Side-chain swaps in an antibody against 3-hydroxyacyl-CoA dehydrogenase

The target was 3-hydroxyacyl-CoA dehydrogenase from Actinomycetota, possibly a single domain of it: MLAFYLEPAPAEPVVVPAKLYLVPTPEYFGRDVEDYSDPEFLAQPSPLSELPEIQEWVTKFALSVVEIWGGRRSANQLARWCHRQVHQQLLVKSSTIKGAPKIRKIYISQPIEGVAETTVTLRIGERVRSLILRFEGVDKRWLCTELVLL

The starting antibody Fv, numbered sequentially along each chain, was: VH: QVQLVQSGAEVRKPGASVTVSCKTSGYNFEYYDVVWVRQAPGQGLEWMGVIKPKDGTTYFAQKFKGRVTLTRDTSTSTVFMELSSLRSDDTAIYYCARVMPLMPIPSDYNTLDFWGQGTLVTVSS VL: DIVMTQSPLSLPVTPGEAASISCRSSQSLLYSDGYNLLDWYLQKPGQSPQLLIYLASDRYTGVPHRFSGSGSGTEFTLKISRVEAEDVGVYYCMQSRPPSTFGQGTKVEIK

Structure prediction before any mutation:
Amino acid sequence: MLAFYLEPAPAEPVVVPAKLYLVPTPEYFGRDVEDYSDPEFLAQPSPLSELPEIQEWVTKFALSVVEIWGGRRSANQLARWCHRQVHQQLLVKSSTIKGAPKIRKIYISQPIEGVAETTVTLRIGERVRSLILRFEGVDKRWLCTELVLL
Amino acid sequence: QVQLVQSGAEVRKPGASVTVSCKTSGYNFEYYDVVWVRQAPGQGLEWMGVIKPKDGTTYFAQKFKGRVTLTRDTSTSTVFMELSSLRSDDTAIYYCARVMPLMPIPSDYNTLDFWGQGTLVTVSS
Amino acid sequence: DIVMTQSPLSLPVTPGEAASISCRSSQSLLYSDGYNLLDWYLQKPGQSPQLLIYLASDRYTGVPHRFSGSGSGTEFTLKISRVEAEDVGVYYCMQSRPPSTFGQGTKVEIK
Repeated sequence: MLAFYLEPAPAEPVVVPAKLYLVPTPEYFGRDVEDYSDPEFLAQPSPLSELPEIQEWVTKFALSVVEIWGGRRSANQLARWCHRQVHQQLLVKSSTIKGAPKIRKIYISQPIEGVAETTVTLRIGERVRSLILRFEGVDKRWLCTELVLL
Repeated sequence: QVQLVQSGAEVRKPGASVTVSCKTSGYNFEYYDVVWVRQAPGQGLEWMGVIKPKDGTTYFAQKFKGRVTLTRDTSTSTVFMELSSLRSDDTAIYYCARVMPLMPIPSDYNTLDFWGQGTLVTVSS
Repeated sequence: DIVMTQSPLSLPVTPGEAASISCRSSQSLLYSDGYNLLDWYLQKPGQSPQLLIYLASDRYTGVPHRFSGSGSGTEFTLKISRVEAEDVGVYYCMQSRPPSTFGQGTKVEIK
């Protein structure tokens, strides 16, 4: 019953960046590393069919981020789902926002197979701000490689 | 602050119905499922059912199917539990609790991170 | 329904000593996604339950590090490395996939 389901965007050939097996510590993704072909050296991209449904993933991730900012959830819960630098950002920003930011809309663009660029609009107090999230599909999961609150 | 505040204690006779409300605040109501759990005096915890506030979808433990109804009012961020055909062994404290969204996906986990204060329902003849 | 069995049901402890509570399920809680769907809750006297451990071993925010969960499949353990007076209450394991089921509870008290 528990399975990873994807509703794929139009499939493209998996571009083979240099491949890396993910071990307990997430590697830095989104660096400009275009020519790695050794699967033992770099994370392996996953086809959309092996990845979780992106809208549900982004929604749960954004809710977790909001809860971490509010101090109601440990940033370590997201350690497995974030690039190292994103996880460090969440650790630093933990418990820094009072109240509960309200999610207004979630916009998702998949410019290529295995990449999701998202904007989550949030009401924080009287302001509407944008949470920008980038996910890369690797090792049968979506890994958050960029997180920016504008 | 996340809060789940329940309605006050109720007394009913066997055969009647009761409705307990659970008013939520401090979070995005429609994104967090709500579970109901009860506890008879001196006894353990018993999971009753869950409601998804976004669309009203519900799921119940087999023991309660047919007697429990869960509804919500999104304009007031409130969930309602109605238990019908009450029996004396329905005397219990009834709790609402919020489901914490968990990675990974697509799993439907029922981890309960915030709980209401409980509502005592007494069924006596 | 998945039956959850706790032992012991009563656990008198001396402050500062370790405590261990076992929980066994009638079916494996290790699902194909690699997670054990098992939570631990504490109900202090006169209070609502509170979450301690989820996914068998992950500590909820604010829970002291003296609490730890372990186990996989059908056998799970909650350990309290140094019991404090504030740790008294009833501990419940729960399998966390709907319809969820609780163990009977383990009452921890100071002797």

All structures and effects on binding here were computational predictions, not measurements.

The first candidate carried light-chain R97P, and its predicted effect on binding was strongly detrimental. Arg97, in CDR-L3, had made no lasting target contact, yet with proline the complex could not be placed reliably. Proline restricts the backbone and may have distorted the loop. The starting design remained the incumbent.

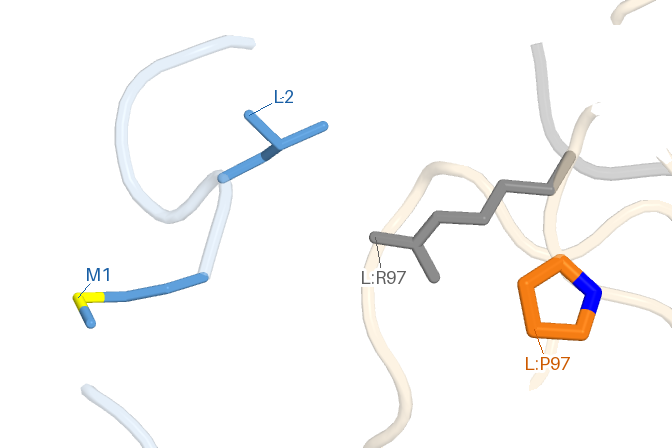
Light-chain R97P with target Met1 and Leu2, showing the old side chain in gray, the new one in orange and target residues in blue. In every panel, a dashed line is a polar contact in that particular model; the discussion ignores those that don't recur across predictions.

Upon heavy-chain Y27I, the complex was predicted to form more readily. In CDR-H1, Tyr27 had made no consistent contact, and isoleucine only grazed target Lys102, so any benefit was probably indirect. Heavy-chain Tyr32 gained packing against target Glu67. Heavy-chain Pro104 replaced Ile105 against target Trp57, while the Ile105 backbone gained a hydrogen bond to target Lys60. This candidate became the incumbent.

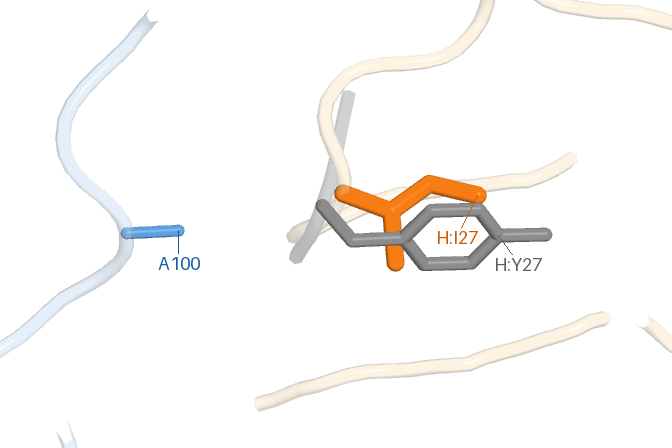
Heavy-chain Y27I with target Ala100.

The modeled complex suggested that heavy-chain I27Y/S107F with light-chain Y35L greatly loosened binding relative to the incumbent. Ser107, in CDR-H3, had hydrogen-bonded to target Glu56, whereas phenylalanine found no stable partner in the shifted pose. Tyr27 only skimmed the target. In CDR-L1, Tyr35 had brushed target Arg80 and Trp81, but leucine reached only Arg80. No single swap could be blamed, and none was kept.

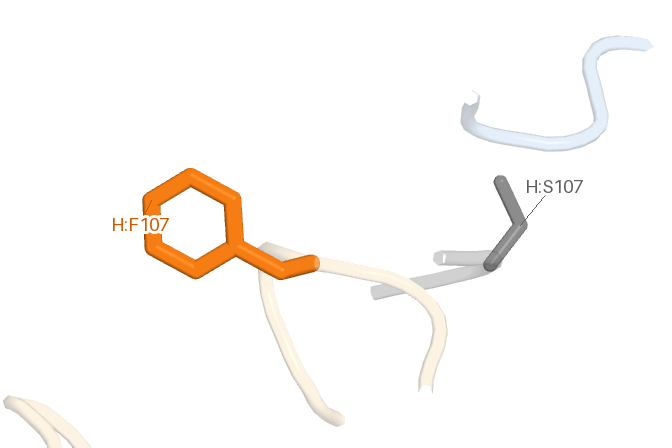
Heavy-chain S107F, with the old binder laid onto the new pose and no target residue close enough to draw.

The predicted effect of heavy-chain I27Y/N28D/S107F was favorable. The pose shifted, and this time Phe107 lay against target Glu56, Thr59, Lys60 and Leu63, keeping a backbone hydrogen bond to Glu56. In CDR-H1, Asp28 made fewer contacts than asparagine, but still packed against target Lys102 and hydrogen-bonded to the backbone of target Ile103. Its negative charge may have suited that lysine. Tyr27 just grazed target Ala100.

This candidate became the incumbent. It differed from the previous one only in carrying heavy-chain Asp28 and retaining light-chain Tyr35, so either or both could explain the reversal.

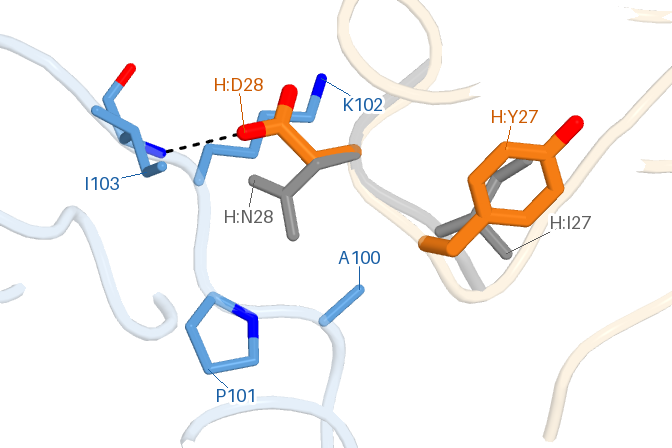
Heavy-chain N28D and I27Y with target Ala100, Pro101, Lys102 and Ile103, the old binder laid onto the new pose.

Upon heavy-chain K52L/L102H with light-chain L37Q, the complex was predicted to form far less readily. Of the original residues, only Leu102 in CDR-H3 had reached the target, lightly, at Lys60. Lys52 in CDR-H2 and Leu37 in CDR-L1 may have supported the loops instead. The candidate had no dependable pose, leaving the cause unclear, and was dropped.

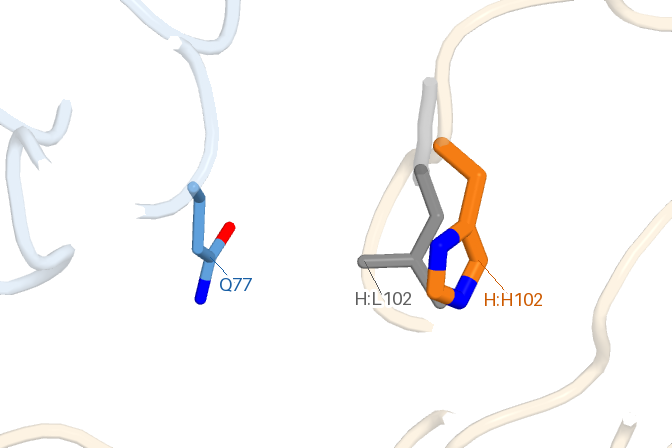
Heavy-chain L102H with target Gln77.

Modeling suggested that heavy-chain Y27L/Y109I with light-chain L30I loosened binding. Leu27 skimmed target Ala100 and Lys102, much as tyrosine had skimmed Ala100. The other positions, in CDR-H3 and CDR-L1, had no regular contact before or after. Heavy-chain Arg98 came near the like-charged target Arg73, but the contacts offered no firm explanation. The incumbent stayed.

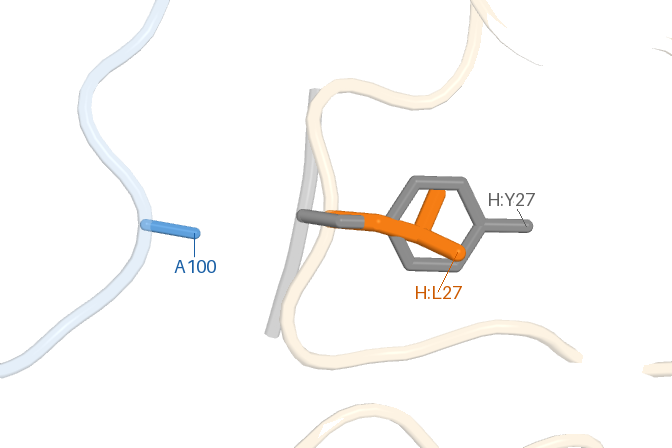
Heavy-chain Y27L with target Ala100.

The computed effect of heavy-chain M103W was strongly detrimental. Met103, in CDR-H3, had nestled among target Trp57, Lys60, Phe61 and Trp81. Tryptophan touched all of these plus target Leu78, but the pose moved. This largely aromatic pocket probably accommodated a flexible methionine better than a bulky, rigid ring. Methionine was retained.

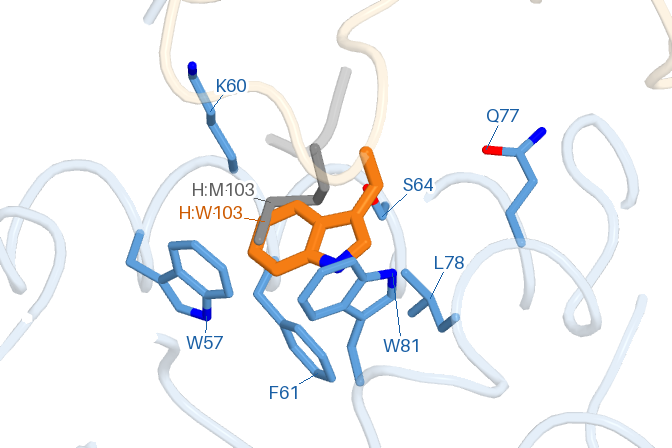
Heavy-chain M103W with target Trp57, Lys60, Phe61, Leu78 and Trp81.

Upon heavy-chain F114M, the modeled complex formed far less readily. Neither residue, at the base of CDR-H3, held a target contact in this comparison. The pose shifted, bringing heavy-chain Val50 against target Tyr5. The ring may have braced the loop, although the contacts did not establish this. The swap was discarded.

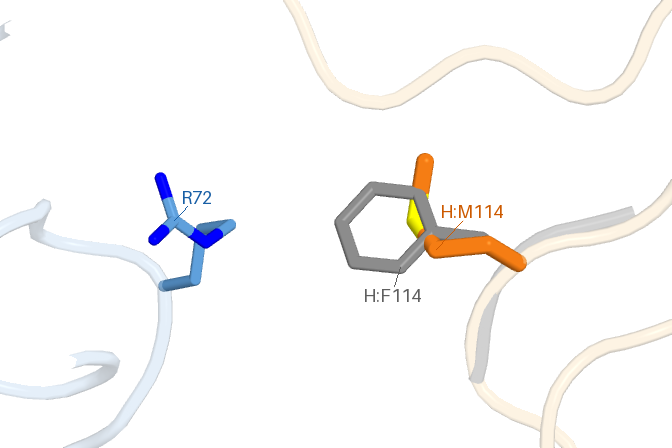
Heavy-chain F114M with target Arg72.

The modeled complex suggested that heavy-chain M100W loosened binding considerably. Met100, in CDR-H3, had only brushed target Arg73. Tryptophan packed against it and hydrogen-bonded to target Glu67, but the pose shifted and heavy-chain Ile105 lost its backbone bond to target Lys60. The larger ring seemingly gained local contacts at the expense of the loop's overall fit, and the incumbent stood.

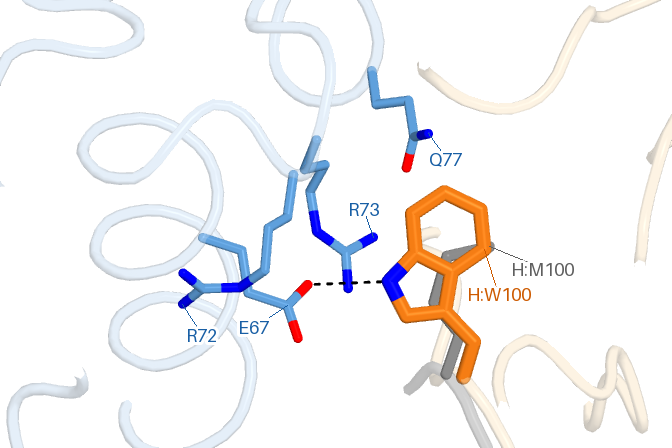
Heavy-chain M100W with target Glu67, Arg72, Arg73 and Gln77.

The predicted effect of heavy-chain R98N was severely detrimental. Arg98, at the start of CDR-H3, had formed a salt bridge with target Glu67. The shorter, neutral asparagine made no lasting contact, and the pose moved. The bridge apparently outweighed any repulsion from nearby target Arg72, so arginine stayed.

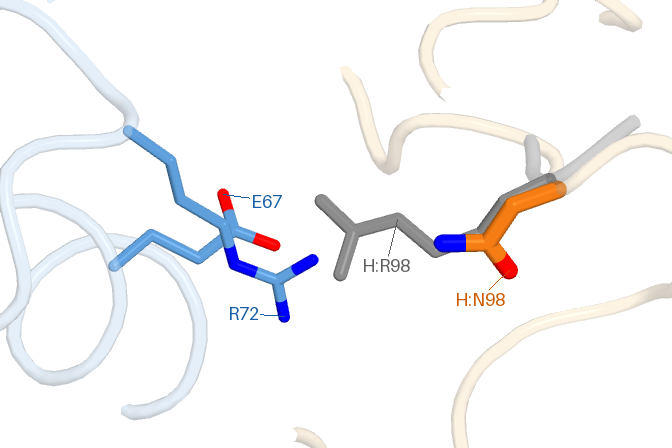
Heavy-chain R98N with target Glu67 and Arg72.

Upon heavy-chain Y32R/P104G/F107S, the complex was expected to form less readily. Tyr32, in CDR-H1, had packed against target Leu63 and Glu67 and hydrogen-bonded to the latter. Arginine made a salt bridge to Glu67 instead, but sat near the positive target Arg73. Gly104 lost proline's packing on target Trp57 and hardly reached Trp81, while Ser107 gave up phenylalanine's broad contact. The combined loss of packing plausibly outweighed the new bridge, and the candidate was set aside.

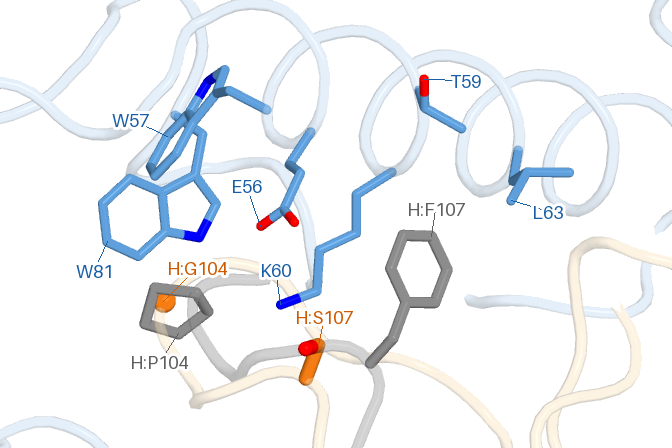
Heavy-chain F107S and P104G with target Glu56, Trp57, Thr59, Lys60, Leu63 and Trp81.

Modeling suggested that light-chain T61S loosened binding. Thr61, in CDR-L2, had lightly touched target Arg72, Arg73 and Ser74, whereas serine packed against Arg73 alone in a shifted pose. Threonine's extra methyl group may have helped it sit along this target loop, and it was kept.

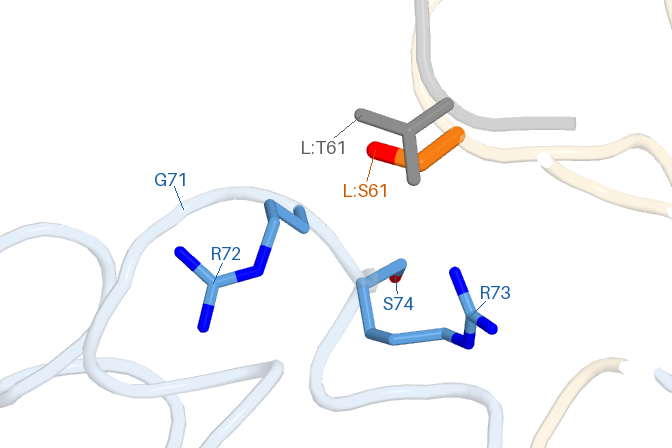
Light-chain T61S with target Gly71, Arg72, Arg73 and Ser74.

The computed effect of light-chain Y31L was detrimental. Neither residue at this CDR-L1 position engaged the target consistently. The pose shifted, but the contacts did not reveal why, and the incumbent was unchanged.

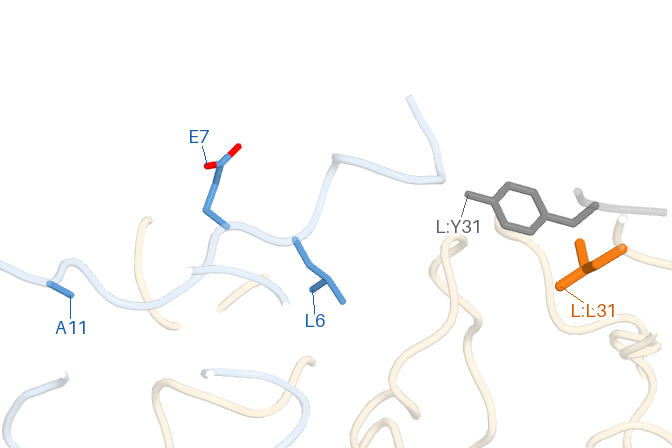
Light-chain Y31L with target Leu6, Glu7 and Ala11.

Upon heavy-chain N110D, the complex was predicted to form more readily. Neither residue at this CDR-H3 position made a persistent target contact. As the pose shifted, the heavy-chain Met103 backbone gained a hydrogen bond to target Lys60 and light-chain Tyr35 settled against target Trp81, although heavy-chain Arg98 approached target Arg73. Aspartate may have adjusted the loop's shape or complemented the site's many positive charges. This candidate became the incumbent.

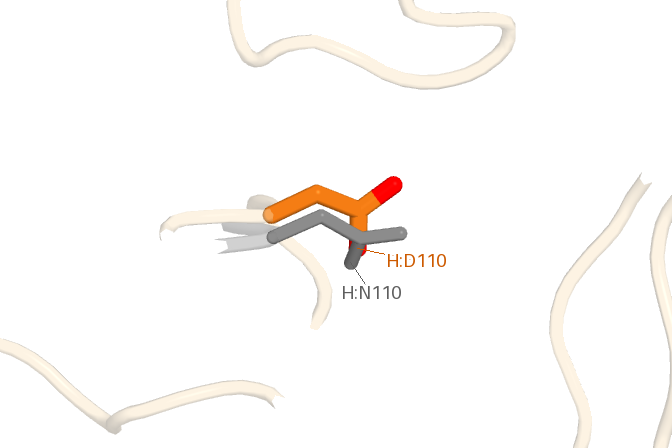
Heavy-chain N110D, with no target residue close enough to draw.

The best design overall thus carried heavy-chain N28D/S107F/N110D, with Tyr27 restored. It had a confidently modeled interface and was predicted to bind far better than the start.

Its sequence was: VH: QVQLVQSGAEVRKPGASVTVSCKTSGYDFEYYDVVWVRQAPGQGLEWMGVIKPKDGTTYFAQKFKGRVTLTRDTSTSTVFMELSSLRSDDTAIYYCARVMPLMPIPFDYDTLDFWGQGTLVTVSS VL: DIVMTQSPLSLPVTPGEAASISCRSSQSLLYSDGYNLLDWYLQKPGQSPQLLIYLASDRYTGVPHRFSGSGSGTEFTLKISRVEAEDVGVYYCMQSRPPSTFGQGTKVEIK

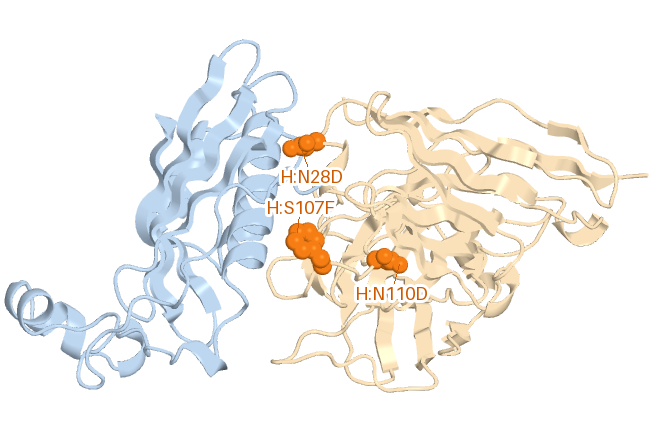
The whole final complex, with the target in pale blue, the binder in pale orange and side chains that differ from the start as orange spheres.

For this target, the predictions favored a CDR-H3 fitted closely to the helical surface. They favored flexible, hydrophobic heavy-chain Met103 among target Trp57, Phe61, Leu78 and Trp81, and positive heavy-chain Arg98 against target Glu67. The best model also placed heavy-chain Pro104 on target Trp81, aromatic heavy-chain Phe107 across target Glu56, Thr59 and Lys60, and CDR-H3 backbone hydrogen bonds on Lys60.

Around that core, heavy-chain Tyr31 and Tyr32 covered target Leu63, and heavy-chain Asp28 met the target strand at Lys102 and Ile103, although these residues were never tested alone. Single swaps supported acidic heavy-chain Asp110, and light-chain Thr61 beside target Ser74. The predictions disfavored tryptophan at heavy-chain positions 100 and 103, loss of the Arg98 salt bridge, and proline at light-chain position 97. They also favored keeping the rings of heavy-chain Phe114 and light-chain Tyr31, even without steady target contact.